Mutating a minibinder against a DnaA C-terminal domain-containing protein

The target is a chromosomal replication initiator DnaA C-terminal domain-containing protein.

Target sequence: MKIEHIKDLIEEKTKLKLQTDSRLQHLVYTRAVLFTLCKKYTTSTLYEIGKLVGRDHASVLHGIKLYNQVIQRYDDRYKDLYNEIEFKIRVHLKLSLKHKDIKYYKHKYGKILVEHRQLLRKYRNLQKKTND

Starting binder: DRMALKAALQNMNDEAYPLTKKLKRLVKDPKSPRIRKAVRKASDAVFWLEKFMGTSSERRQRRYARKAQRAIRELEALL

A model of the two together, with the target as the first chain:
Amino acid sequence: MKIEHIKDLIEEKTKLKLQTDSRLQHLVYTRAVLFTLCKKYTTSTLYEIGKLVGRDHASVLHGIKLYNQVIQRYDDRYKDLYNEIEFKIRVHLKLSLKHKDIKYYKHKYGKILVEHRQLLRKYRNLQKKTND
Amino acid sequence: DRMALKAALQNMNDEAYPLTKKLKRLVKDPKSPRIRKAVRKASDAVFWLEKFMGTSSERRQRRYARKAQRAIRELEALL
């Protein structure tokens, strides 16, 4: 699942535009929910997550800490938002990942490995020709 | 959290495979610094995916997935 999709889910639910310079608390808290869900469910970097809303990686890290240390514990509105969006993410993942186990992904990794070996063979052969 | 890990695996596989194929088509001059760096990043991605596949620790899996994804994105930026 891509980080842009998670942003779209949150913006649809809240009717907010999260890419803004505003530091209003409701936007800060909603962006913190976004950052935390993106970190949990994707392999995107803090830099890439921050680009969704025009923030640097330090701001994303701060937002994740803020969610986990403060918002989740003391503000049920944003905990409920997080849980609702997480449910939608999990439904989407279940539908896109249904009947696929770790054995399936090991097979797909094997295809990457074959392509990579072919890449290295081609590259080494070109190196030999160039040196000759 | 198994579902999140499966999603990470799916994302990495879906991105790494076509980029490796694209690089294979683009490799013409092995002395090009850009191509050399791209081949290194492709190898890094496979290395960290292998480390990911070789552990059952969720914490290590998340770390290795992040490293693999970084290599994949750096490769994409070179192509």
């Amino acid at each position: 699942m891509k980080i842009e999709h998670i942003k779209d889910l949150i913006e649809e639910k809240t009717k907010l535009k999260l890419q803004t310079d505003s530091r209003l608390q409701h936007l800060v808290y909603t962006r913190a929910v976004l950052f935390t869900l993106c970190k949990k469910y994707t392999t995107s970097t803090l830099y890439e997550i921050g680009k969704l809303v025009g923030r640097d990686h330090a701001s994303v890290l701060h937002g994740i800490k803020l969610y986990n240390q403060v918002i989740q514990r003391y503000d049920d509105r944003y905990k409920d938002l997080y849980n609702e969006i997480e449910f939608k993410i999990r439904v989407h993942l279940k539908l896109s990942l249904k009947h696929k186990d770790i054995k399936y992904y090991k097979h797909k990794y094997g295809k990457i490995l074959v392509e990579h070996r072919q890449l290295l063979r081609k590259y080494r052969n070109l190196q030999k020709k160039t040196n000759d | 959290d198994r579902m999140a890990l499966k999603a990470a695996l799916q994302n990495m596989n879906d991105e790494a495979y076509p980029l490796t194929k694209k690089l294979k088509r683009l490799v013409k001059d092995p002395k090009s610094p850009r191509i050399r760096k791209a081949v290194r990043k492709a190898s890094d991605a496979v290395f960290w995916l292998e480390k990911f596949m070789g552990t059952s620790s969720e914490r290590r899996q998340r770390r290795y997935a992040r490293k693999a994804q970084r290599a994949i994105r750096e490769l994409e930026a070179l192509l």

All structures and outcomes here come from computation rather than measurement.

The Lys31Arg variant is predicted to engage the target about as strongly as the starting binder, which remains the working design. The binder's loop residue Lys31 rests against target Thr130. Arginine keeps that contact and adds a hydrogen bond to the Thr130 backbone, with no evident benefit.

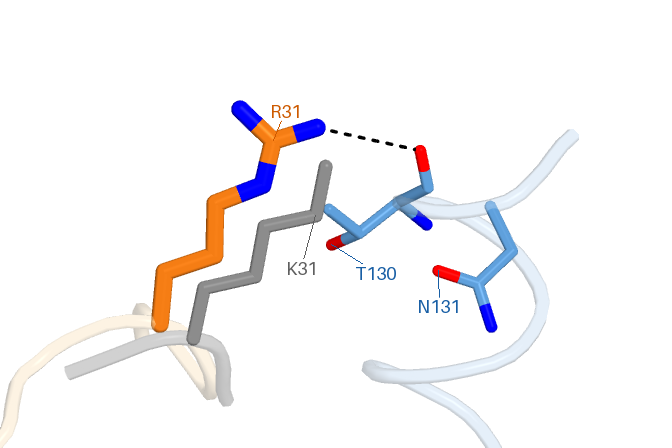
Lys31Arg beside target Thr130 and Asn131, with the old side chain gray, the new one orange and target residues blue. Dashes in these pictures mark polar contacts in a single prediction; some don't hold up in repeat predictions, and the text doesn't count them.

The complex bearing Gln10Asp is likely tighter, and this becomes the working design. In the binder's first helix, Gln10 touches target Leu97 and hydrogen-bonds to Tyr105. Aspartate stays against Tyr105 and forms salt bridges with target Lys100 and Lys108. A negative charge suits these lysines, and reaching them may explain the gain.

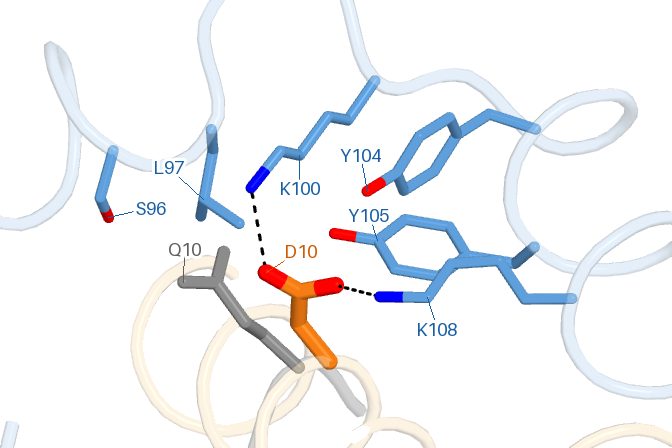
Gln10Asp among target Leu97, Lys100, Tyr105 and Lys108.

If you make Ala16Val, predicted binding goes up, and the mutation is kept. Alanine in the first helix hardly reaches target Ile112, whereas valine sits against it. The two extra methyl groups probably fill a small hydrophobic gap.

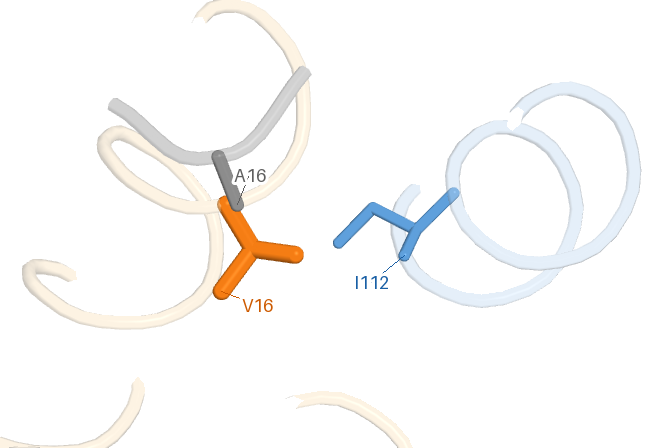
Ala16Val next to target Ile112.

Binding after Asp10Phe is predicted to be about the same, so aspartate stays. Phenylalanine gives up the salt bridge to target Lys100 and a hydrogen bond to Tyr105, but still touches both and adds Tyr104. Extra packing may compensate for the lost polar bonds.

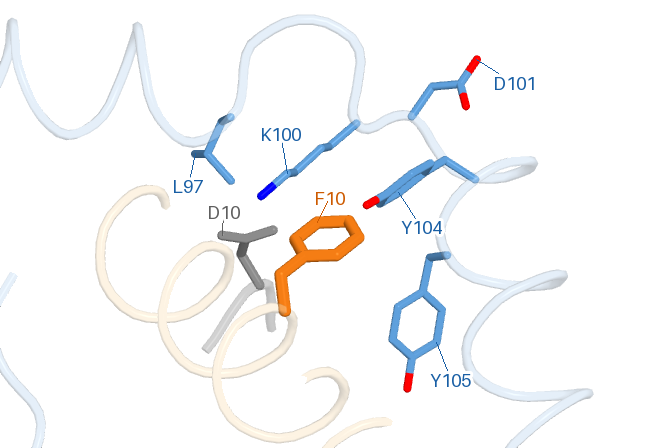
Asp10Phe among target Leu97, Lys100, Tyr104 and Tyr105.

The Val46Thr variant is expected to engage the target far less strongly than the working design, and is dropped. Val46, in the binder's second helix, lies against target Tyr109 and His116. Threonine meets Leu113 instead, and contacts along the first helix rearrange. The two side chains are nearly the same shape, which suggests that this spot tolerates a hydroxyl poorly in place of a methyl.

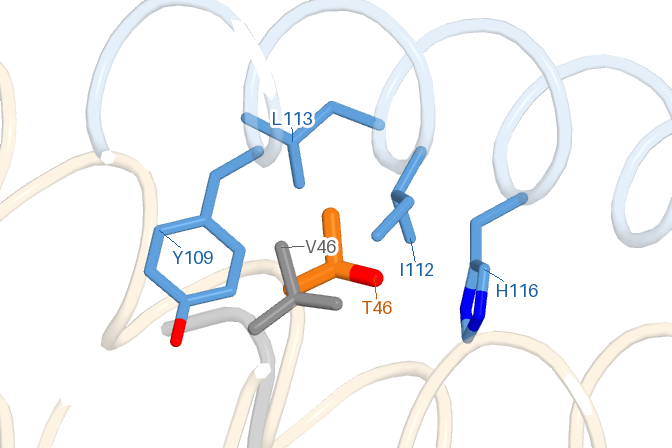
Val46Thr with target Tyr109, Ile112, Leu113 and His116.

With Met3Asp + Leu23Phe + Pro30Ile, the complex is likely much looser, and none of the three is kept. Beforehand, binder Met3 contacts target Arg90 and Leu93, binder Leu23 meets Leu119, and the binder's loop residue Pro30 lies against Tyr123, Leu126 and Gln127. The variant cannot be placed reliably on the target, so its contacts are unknown and no single mutation can be blamed.

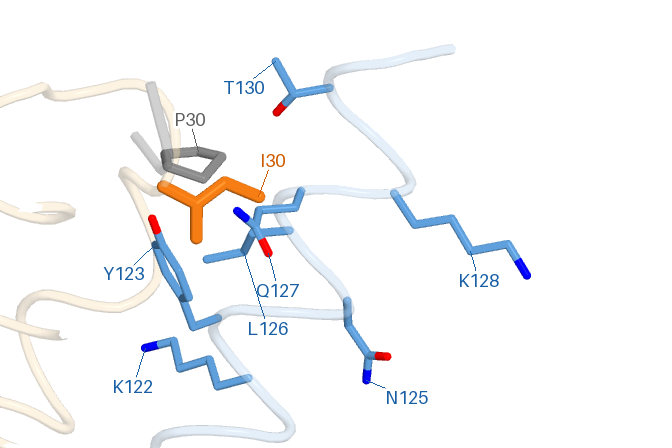
Pro30Ile near target Tyr123, Leu126 and Gln127, with the variant laid onto the earlier design's pose.

Make Asn11Tyr and predicted binding falls sharply, so asparagine stays. Binder Asn11 only grazes target Thr43, and tyrosine finds no lasting partner. Nearby, binder Ala4 loses target Tyr41 and binder Lys6 loses Lys100. The bulky ring may disturb how this end of the first helix settles.

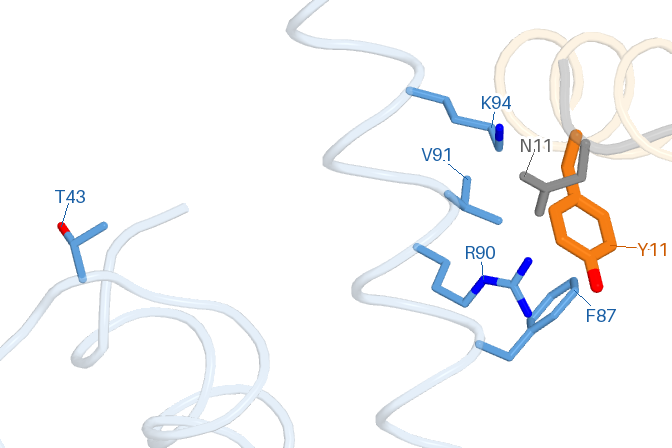
Asn11Tyr with target Thr43, Phe87, Arg90 and Lys94.

Modelled binding after Asn13Arg is much weaker, and the mutation is discarded. Asn13, in the binder's first helix, touches target Lys108 and Ile112. Arginine keeps Ile112 and bonds to the Tyr105 backbone, but binder Asp10 loses its own hydrogen bond to Tyr105. A long, positive side chain may be a poor neighbour for target Lys108.

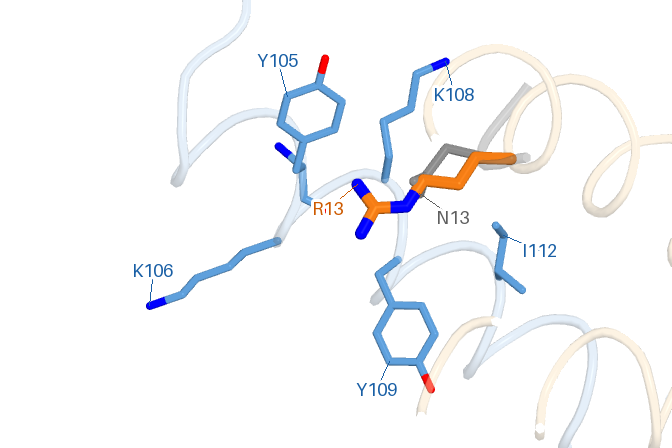
Asn13Arg among target Tyr105, Lys108, Tyr109 and Ile112.

The Met3Leu variant is predicted to engage the target more strongly and becomes the working design. At the start of the first helix, leucine keeps methionine's contacts with target Arg90 and Leu93 and adds Lys94, while binder Asp1 gains a salt bridge to target Lys40. The branched side chain plausibly fits better against Leu93 and the hydrocarbon stems of the arginine and lysine.

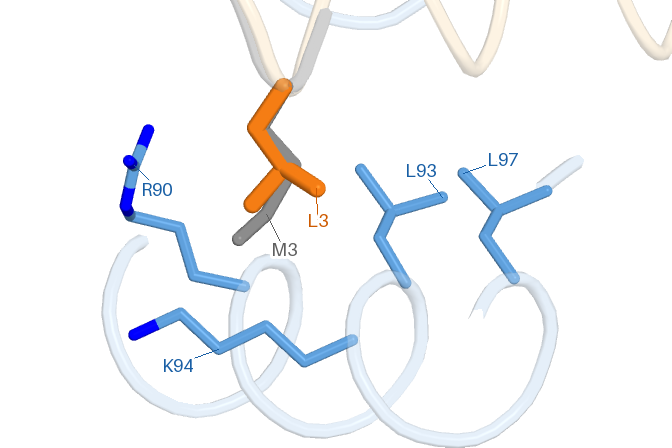
Met3Leu with target Arg90, Leu93, Lys94 and Leu97.

The complex bearing Lys24Arg is likely about as tight as before, so lysine stays. From the first helix, either residue forms a salt bridge with target Glu115 and lies along Gln118 and Leu119. Arginine lacks lysine's hydrogen bond to Gln118, apparently at little cost.

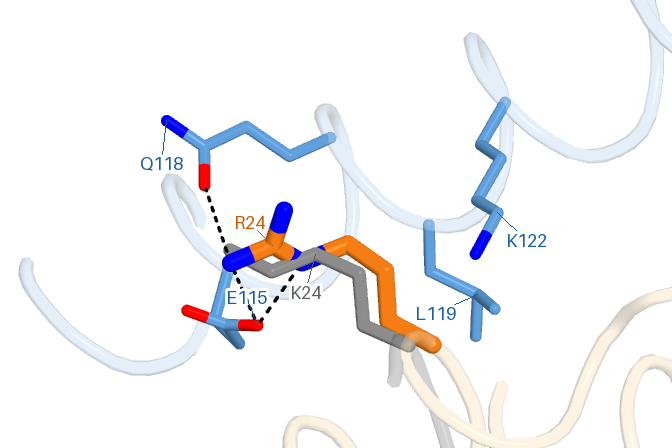
Lys24Arg beside target Glu115, Gln118, Leu119 and Lys122.

If you make Leu9Ser + Asn13Trp + Gln69Tyr, expected binding goes down steeply, and the set is rejected. Serine loses leucine's contact with target Tyr105. Tryptophan keeps target Ile112 but trades Lys108 for Tyr109. In the third helix, tyrosine loses glutamine's hydrogen bond to target Thr43 and finds no stable replacement. Any of these changes could contribute.

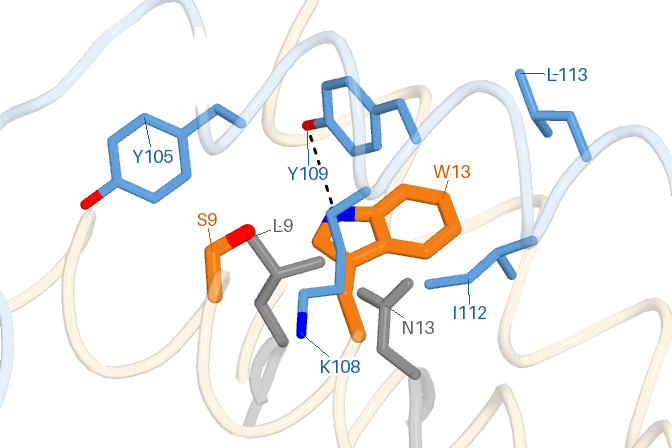
Asn13Trp and Leu9Ser with target Tyr105, Lys108, Tyr109 and Ile112.

Computed binding after Ala42Ser is essentially the same, and alanine is retained. This second-helix alanine brushes target His116 and Leu119, while serine hydrogen-bonds to His116. The bond may only repay the cost of taking the hydroxyl out of water.

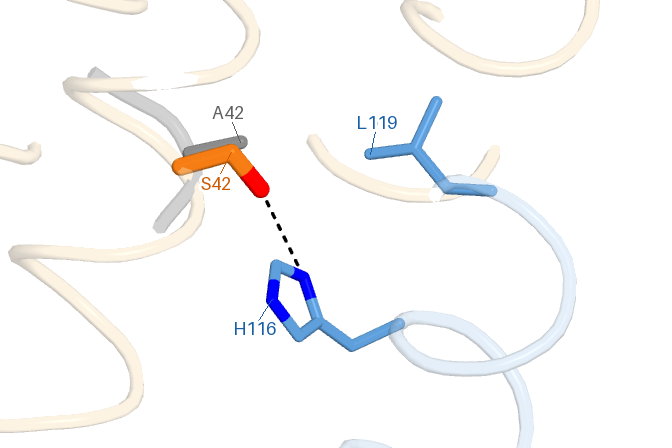
Ala42Ser near target His116 and Leu119.

The Arg36Gln variant is predicted to bind about as strongly as the working design and is not adopted. Both side chains only skim target Tyr123 from the second helix, so the positive charge here seems dispensable.

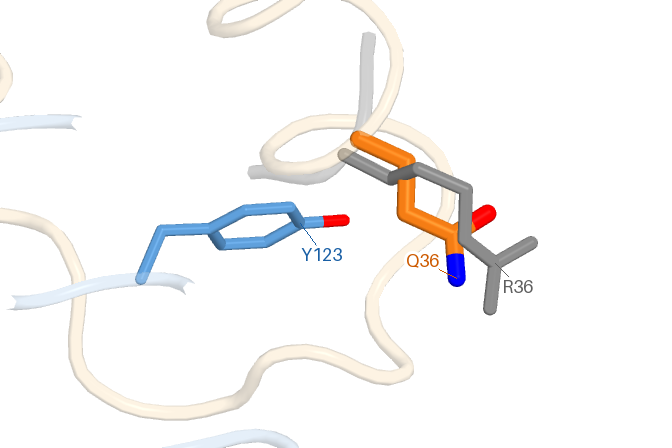
Arg36Gln beside target Tyr123.

With Val46Ile, the complex is likely neither tighter nor looser, so valine stays. Isoleucine preserves the contacts with target Tyr109 and His116 and also reaches Ile112. Set beside the threonine result, this suggests that being nonpolar matters more here than an extra carbon.

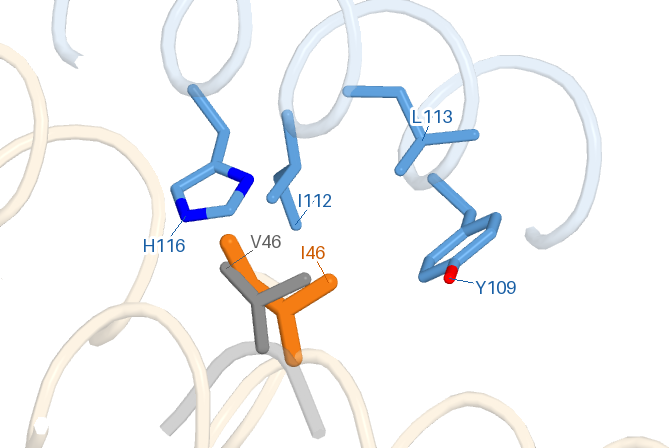
Val46Ile with target Tyr109, Ile112, Leu113 and His116.

Make Asn13Leu + Ser43Thr + Glu50Gly and predicted binding rises, so all three join the working design. Leucine keeps asparagine's contacts with target Lys108 and Ile112 and adds Tyr105 and Tyr109, a largely hydrophobic setting. In the second helix, binder Thr43 retains serine's hydrogen bond to target His116 and now presses against that residue too. Glycine gives up most of glutamate's contact with target Tyr109. Better packing is a plausible cause, but the credit belongs to the set.

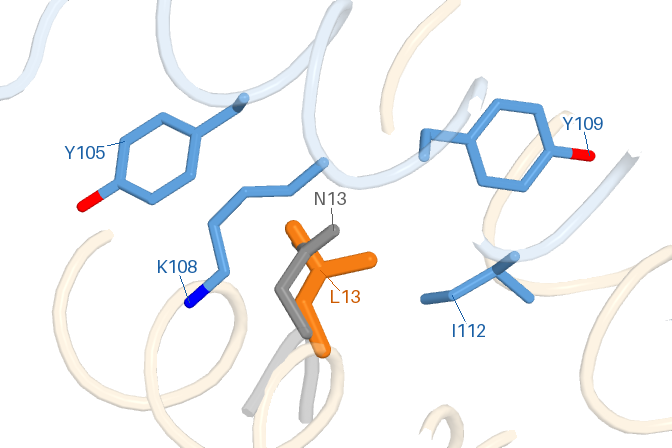
Asn13Leu among target Tyr105, Lys108, Tyr109 and Ile112.

Binding after Asn11Leu + Gly50Gln + Arg73Gln is predicted to be far weaker, and the working design stands. Binder Asn11 and third-helix Arg73 both hydrogen-bond to target Thr43 beforehand, and both bonds disappear. Leucine instead meets target Phe87, Arg90, Val91 and Lys94, binder Gln73 scarcely reaches target Asn83 and Glu84, and binder Gln50 rests on Tyr109. Binder Asp1 also loses its salt bridges, suggesting that the combination shifts the binder on the target.

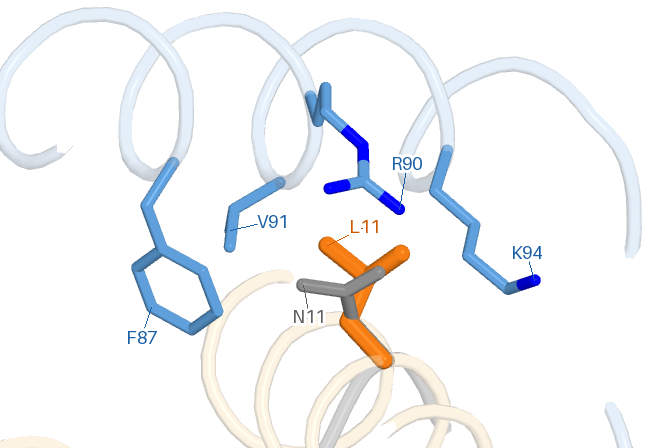
Asn11Leu near target Phe87, Arg90, Val91 and Lys94, with the old binder laid onto the new pose.

The Gly50Ala variant is expected to engage the target about as strongly as the working design, which keeps its glycine. Neither residue makes more than glancing contact with target Tyr109, so the added methyl appears to have little to do.

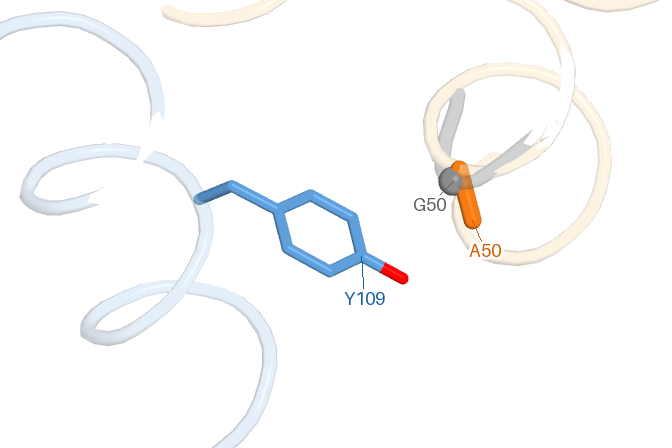
Gly50Ala beside target Tyr109.

The complex bearing Arg36Leu is likely much the same in strength, and arginine stays. Leucine settles against target Tyr123, which arginine only skims. The contacts do not explain why this brings no gain.

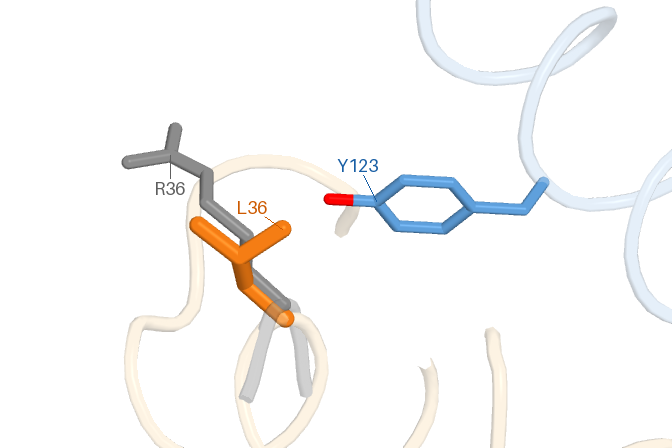
Arg36Leu beside target Tyr123.

The best design overall carries Met3Leu + Gln10Asp + Asn13Leu + Ala16Val + Ser43Thr + Glu50Gly. It is predicted to bind far better than the starting binder, and its interface is modelled with confidence.

Final binder: DRLALKAALDNMLDEVYPLTKKLKRLVKDPKSPRIRKAVRKATDAVFWLGKFMGTSSERRQRRYARKAQRAIRELEALL

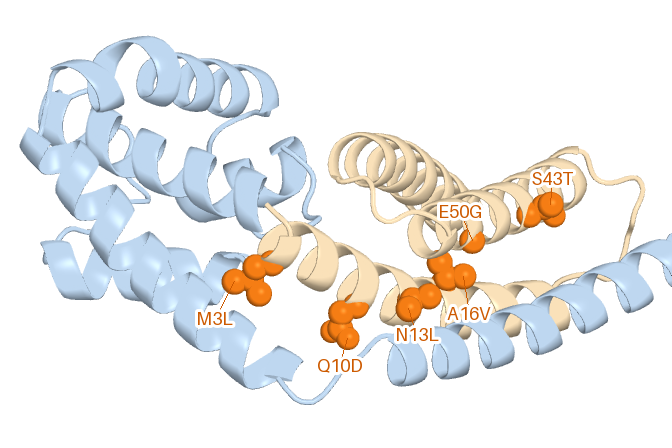
The whole final complex, with the target pale blue, the binder pale orange and side chains that differ from the start as orange spheres.

The predictions favor a binder that lays medium-sized hydrophobic side chains along the target helix bearing Tyr105, Tyr109, Ile112 and His116. Binder Val16 and either valine or isoleucine at position 46 suit this surface, as apparently do binder Leu13 and Thr43, though those two arrive only within a set. Binder Leu3 extends the packing to target Leu93 and Lys94. Binder Leu9, Leu23 and Pro30 also line the interface, but are changed only in combinations, each of which fares much worse.

Around that core, the predictions favor aspartate or phenylalanine over glutamine at binder position 10, both reaching target Lys100. They accept lysine or arginine at position 24, opposite target Glu115, and favor designs that keep the binder's polar Asn11, Gln69 and Arg73 near target Thr43. They argue against threonine at position 46, arginine at 13 and tyrosine at 11. Added contacts at binder positions 31, 36 and 42 leave predicted binding about where it was, so a new contact alone is no sign of a better design.